The starting design is an antibody Fv that sits against helices and an adjoining loop of bacterial ribosome-binding factor A. Every structure and every effect on binding described here is computed, not measured.

Target: MTRRTERINDLIREELSELLRRSVKDPRLQNFVTVTEVEVSPDLRYAKVFISVLGSEEEKHDVFKALESAGGFLRHELGERLGLRRIPELNFRRDDTMERADRIMRLLKQVNAGGDQGTTDEEPGEGTPEA

Starting design: VH: EVQLVQSGAEVKKPGESLKISCKGSGYNFTRFLIGWVRQMPGKGLEWMGDIQPFIEEITYSEKFKVQVTISADKSISTAYLQWSSLKASDTAMYYCARNAQVGGGRTALGFAYWGQGTLVTVSS VL: DIVMTQTPLSLSVTPGQPASISCRSSQSLVNDYGYSYLHWYLQKPGQSPQLLIYKVSNRYSGVPDRFSGSGSGTDFTLKISRVEAEDVGVYYCSQYNPDSDTFGQGTKVEIK

Binder residues carry H: for the heavy chain or L: for the light, numbered sequentially along each chain; target residues have no prefix. The target's R85 forms salt bridges with H:D50 and L:D101, and its neighbour R86 pairs with L:D99. CDR-H2 covers the helical residues R7, I8 and L11, CDR-H3 meets E80, G83 and L84, and the tyrosines of CDR-L1 lie against G72, R75 and H76.

## Step 1: H:109

H:L109 in CDR-H3 has no steady target contact. With L to W at position 109, is predicted binding tighter or looser than at the start?

Prediction: Tighter, and this variant becomes the current lead. The tryptophan rests against G83, L84 and R85, so its larger side chain probably reaches a loop that leucine cannot.

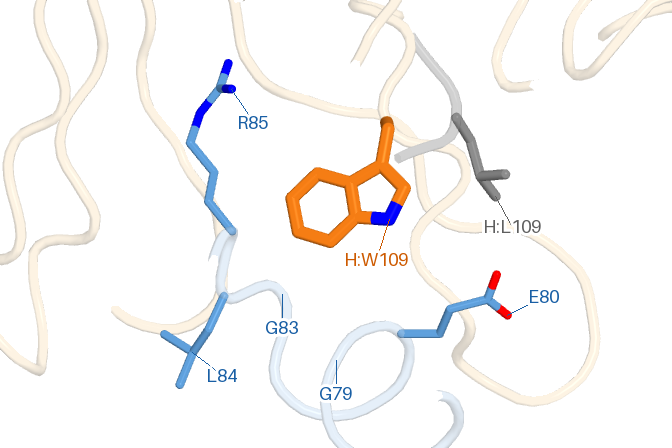
L to W at H:109 beside G83, L84 and R85, with the old binder laid onto the new pose (old side chain gray, new one orange, target residues blue). Only one of the repeated predictions is pictured each time, with dashes for its possible hydrogen bonds; the description keeps to bonds found in a majority of the models.

## Step 2: H:101

H:Q101 in CDR-H3 only grazes P129 and E130, near the target's C-terminus. Does Q to A at position 101 raise predicted binding?

Prediction: It doesn't; binding is flat, and the lead stays. Alanine makes no lasting contact, which suggests that the glutamine adds little.

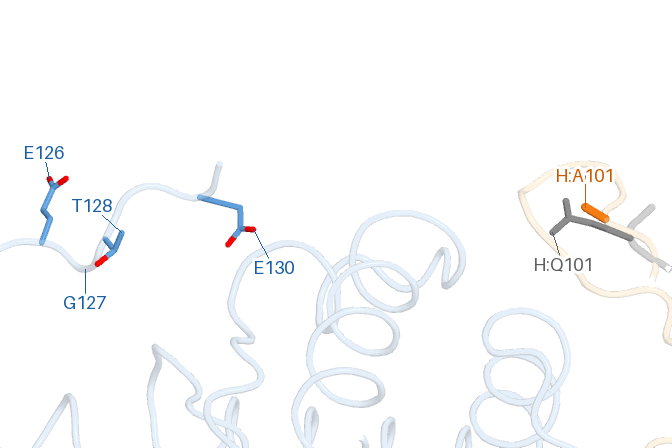
Q to A at H:101, with E126, G127, T128 and E130.

## Step 3: H:113

H:Y113 in CDR-H3 has no stable contact with the target. Does Y to G at position 113 give the target a stronger predicted partner?

Prediction: No, an equivalent one, so the tyrosine stays. Glycine makes no contact either, and the position appears to lie outside the interface.

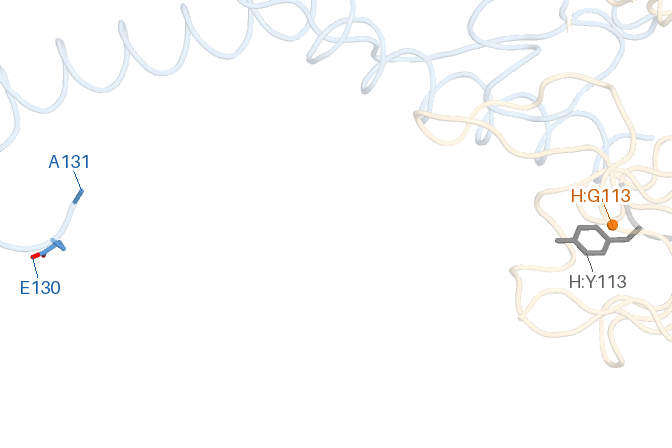
Y to G at H:113, with E130 and A131.

## Step 4: H:52

H:Q52 in CDR-H2 leans on L84. Is Q to H at position 52 expected to tighten or loosen binding?

Prediction: It tightens binding, and the change joins the lead. Histidine keeps the L84 contact and adds a hydrogen bond to the backbone of L82. That bond likely explains the gain, since loops often leave backbone groups free for a partner.

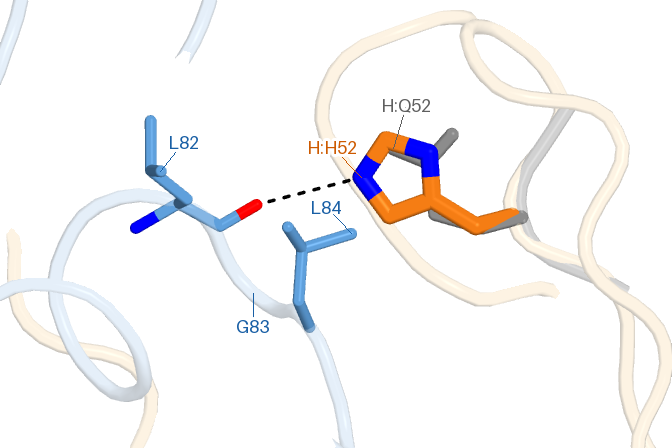
Q to H at H:52, with L82, G83 and L84.

## Step 5: H:59, H:106 and L:33

H:T59 touches R85, H:R106 forms salt bridges with E77 and E80 close to the like-charged R81, and L:Y33 covers G72 and H76. Do T to Y at position H:59, R to L at H:106 and Y to N at L:33 raise predicted binding?

Prediction: They don't; they lower it sharply and are dropped. The variant has no reliable placement on the target, so contacts cannot show which change is responsible.

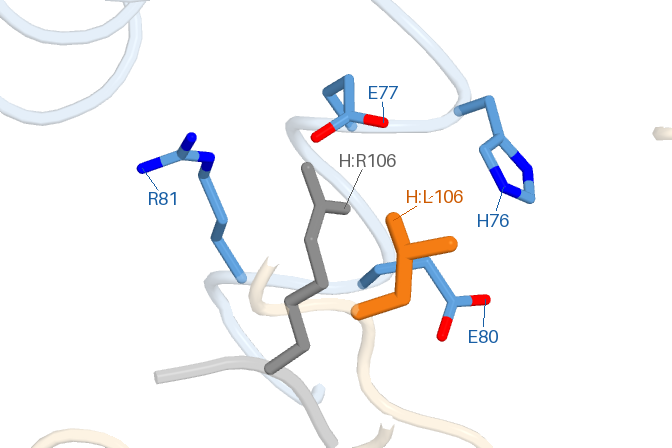
R to L at H:106, with H76, E77, E80 and R81.

## Step 6: H:33, H:55 and L:32

H:L33 in CDR-H1 brushes G83 and R85. H:I55 touches I8 and L84 and bonds to R4 through its backbone, while L:D32 has no steady partner. Do L to R at position H:33, I to V at H:55 and D to E at L:32 make a stronger predicted binder?

Prediction: Yes, a stronger one, and all three are carried forward. The arginine hydrogen-bonds to the G83 backbone and lies against R85 despite their like charges. Valine contacts R7 and I8, and glutamate, one carbon longer than aspartate, reaches R75 for a salt bridge. The new polar contacts plausibly help, though no change is tested alone.

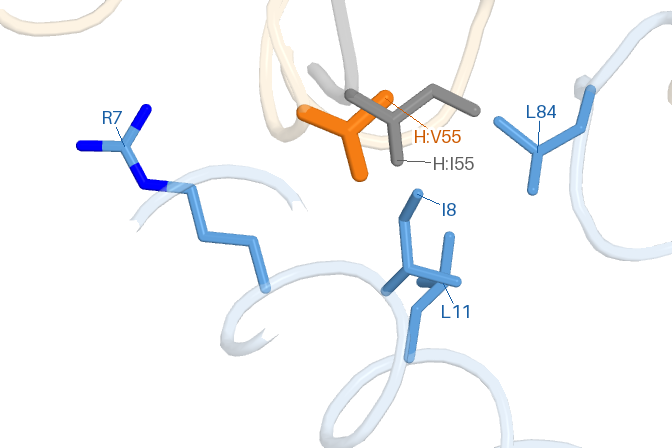
I to V at H:55, with R7, I8, L11 and L84.

## Step 7: H:50

H:D50 in CDR-H2 forms a salt bridge with R85. With D to W at position 50, is modelled binding tighter or looser than the current lead's?

Prediction: Far looser, so the aspartate stays. Tryptophan only skims G83 and R85, and both H:R33 and H:W47 lose their packing against R85. A bulky neutral ring probably disrupts the site that holds this arginine.

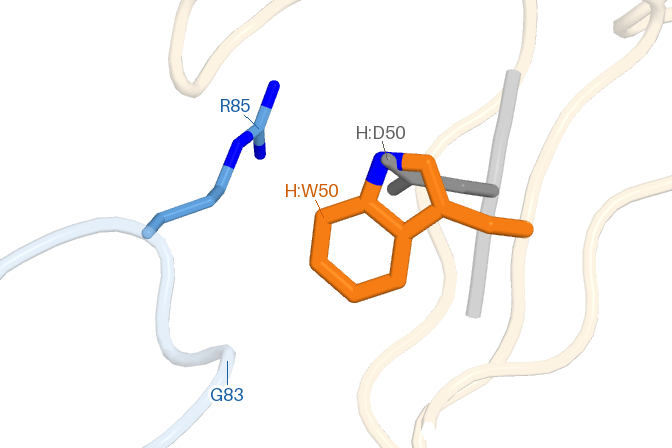
D to W at H:50, with G83 and R85.

## Step 8: H:105, L:33 and L:37

H:G105 in CDR-H3 grazes E80 and R81. In CDR-L1, L:Y33 hydrogen-bonds to R75 and rests on H76, and L:Y37 hydrogen-bonds to E80. Do G to L at position H:105, Y to N at L:33 and Y to G at L:37 raise predicted binding?

Prediction: They don't; it falls steeply, and the lead stands. Leucine touches E80, but both light-chain positions lose hold of the target. The shorter replacements probably lack the tyrosines' reach, although replacing glycine may also strain CDR-H3.

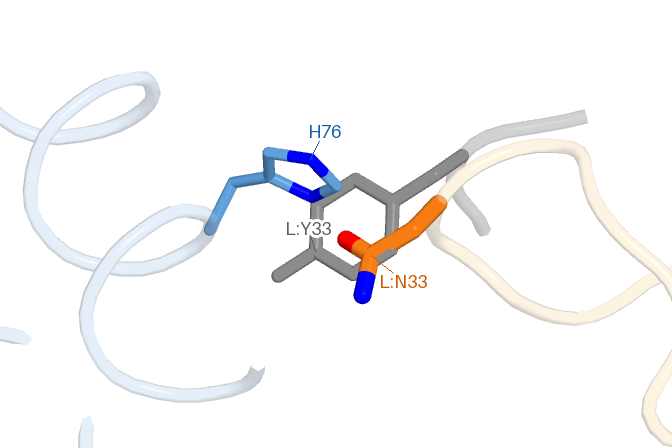
Y to N at L:33 with H76, the old binder laid onto the new pose.

## Step 9: H:106

In the current lead, H:R106 in CDR-H3 pairs with E15 and bonds to the backbones of E80 and R81. Does R to I at position 106 give the target a stronger predicted partner?

Prediction: No, an equivalent one, and it is not kept. Isoleucine sits against E80, while H:W109 shifts onto G83, L84 and R85. This packing may offset the lost polar contacts.

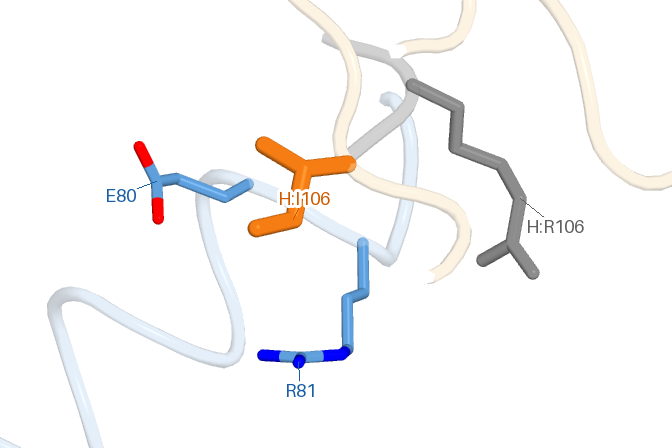
R to I at H:106 with E80 and R81, the old binder laid onto the new pose.

## Step 10: H:50 and H:54

H:D50 pairs with R85, and H:F54 lies across R7 and L11, its backbone bonded to R7. Are D to I at position H:50 and F to M at H:54 expected to tighten or loosen binding?

Prediction: They loosen it greatly and are set aside. No dependable bound structure emerges. Losing the R85 salt bridge is a likely cause, as in step 7, but the methionine may contribute.

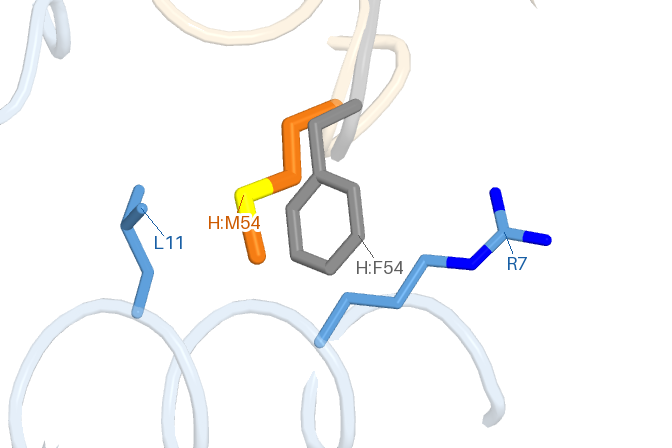
F to M at H:54 with R7 and L11, the variant laid onto the earlier design's pose.

## Step 11: L:98

L:P98 in CDR-L3 rests against R86. Does P to D at position 98 raise predicted binding?

Prediction: It doesn't; it lowers it, and proline stays. Despite its complementary charge, aspartate hardly meets R85 or R86. Proline probably supplies both packing and a useful loop shape.

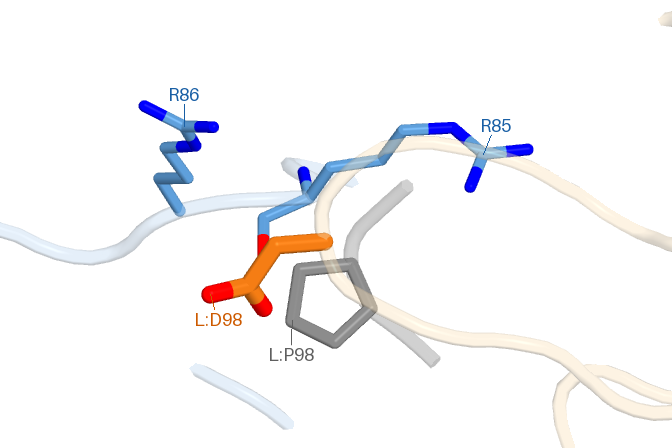
P to D at L:98, with R85 and R86.

## Step 12: H:33 and H:107

H:R33 engages G83 and R85, and H:T107 in CDR-H3 hydrogen-bonds to the backbones of G79, E80 and G83. Do R to F at position H:33 and T to R at H:107 make a stronger predicted binder?

Prediction: No, a much weaker one, and neither is kept. The variant cannot be placed with confidence. Phenylalanine cannot make arginine's hydrogen bond, and arginine may be too large for threonine's place; either could account for the loss.

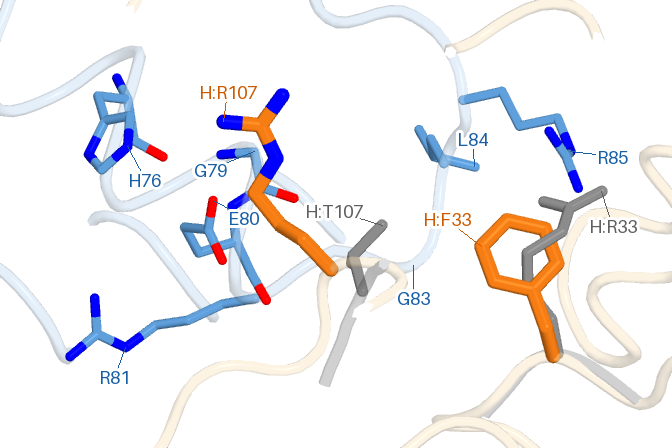
R to F at H:33 and T to R at H:107 with G79, E80, G83 and R85, the variant laid onto the earlier design's pose.

## Step 13: H:31, H:33 and L:97

H:R31 touches L11 and pairs with E14, H:R33 engages G83 and R85, and the backbone of L:N97 bonds to R85. With R to Q at position H:31, R to Y at H:33 and N to Q at L:97, is modelled binding tighter or looser?

Prediction: Far looser, so the lead is unchanged. How this variant sits is uncertain. It shares an aromatic ring at H:33 with step 12, which hints that the arginine matters without isolating its effect.

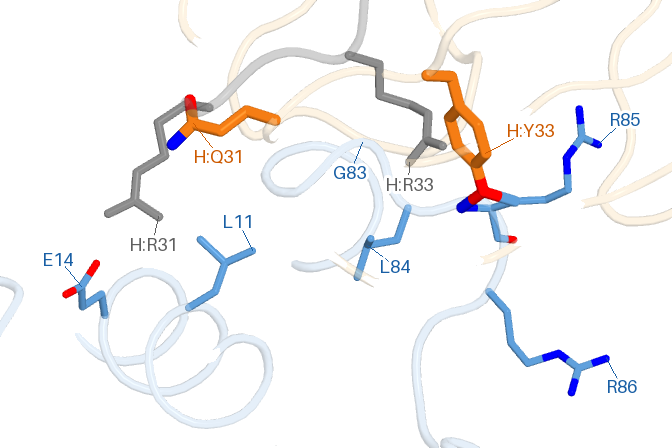
R to Q at H:31 and R to Y at H:33, with L11, E14, G83 and R85.

## Step 14: H:52

H:H52 bonds to the L82 backbone and touches G83 and L84. Does H to V at position 52 raise predicted binding?

Prediction: It doesn't; binding drops, and histidine stays. Valine, like the original glutamine, touches L84 without bonding to L82, which supports the inference that this bond matters.

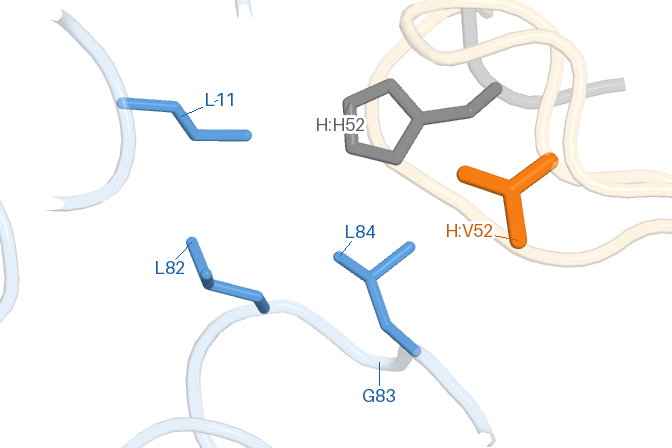
H to V at H:52, with L11, L82, G83 and L84.

## Step 15: H:54 and H:109

H:F54 covers R7 and L11, and H:W109 now touches and hydrogen-bonds to E80. Do F to Y at position H:54 and W to R at H:109 give the target a stronger predicted partner?

Prediction: Yes, a stronger partner, and both changes join the lead. Tyrosine repeats the phenylalanine's contacts, while arginine rests on G83 and hydrogen-bonds to the backbones of G79 and L84. A long hydrogen-bond donor plausibly suits the carbonyls where the helix ends, but the two changes are not tested separately.

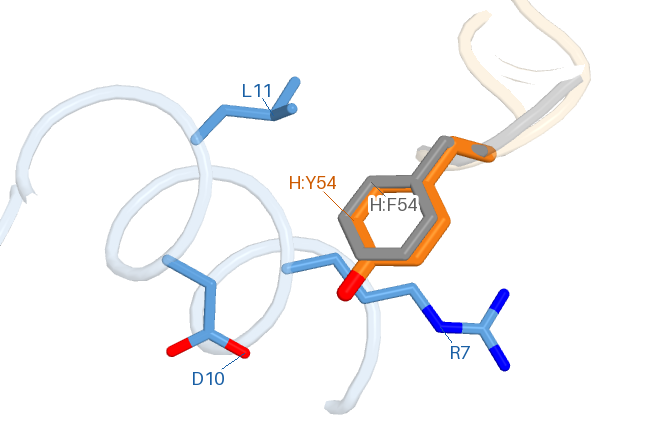
F to Y at H:54, with R7, D10 and L11.

## What the target wants

The best design combines steps 4, 6 and 15, with arginine replacing the tryptophan from step 1. Its modelled interface is confident, and it is predicted to bind far better than the start.

Final design: VH: EVQLVQSGAEVKKPGESLKISCKGSGYNFTRFRIGWVRQMPGKGLEWMGDIHPYVEEITYSEKFKVQVTISADKSISTAYLQWSSLKASDTAMYYCARNAQVGGGRTARGFAYWGQGTLVTVSS VL: DIVMTQTPLSLSVTPGQPASISCRSSQSLVNEYGYSYLHWYLQKPGQSPQLLIYKVSNRYSGVPDRFSGSGSGTDFTLKISRVEAEDVGVYYCSQYNPDSDTFGQGTKVEIK

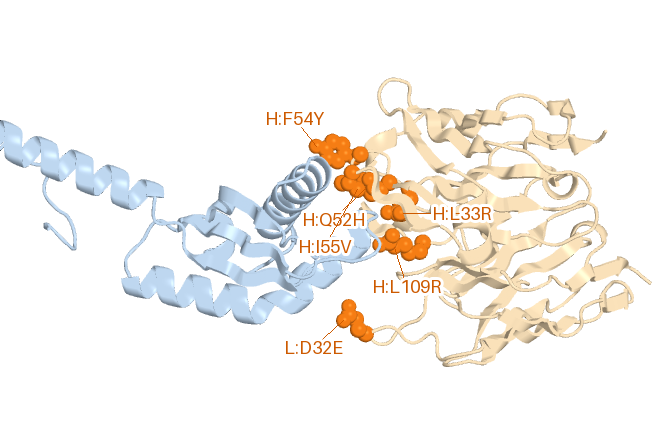
The whole final complex, with the target pale blue, the binder pale orange and side chains that differ from the start as orange spheres.

The predictions favor acidic side chains placed to meet the target's arginines: H:D50 and L:D101 at R85, L:D99 at R86, and L:E32 at R75. They also favor hydrogen bonds to the backbone from G79 to L84, supplied by H:R33, H:H52, H:T107 and H:R109. On either side, an aromatic ring at H:54 and an aliphatic side chain at H:55 cover R7, I8 and L11, while the CDR-L1 tyrosines meet H76 and E80. Single changes give the firmest support to aspartate at H:50, histidine at H:52, proline at L:98 and a side chain at H:109 long enough to reach the loop.

The predictions argue against neutral bulk at H:50 and against trading L:P98 for an acid. Aromatics at H:33, arginine at H:107 and shortened CDR-L1 side chains also look risky, though they appear only in combinations. H:101, H:106 and H:113 each tolerate the single change tried there, with no predicted gain.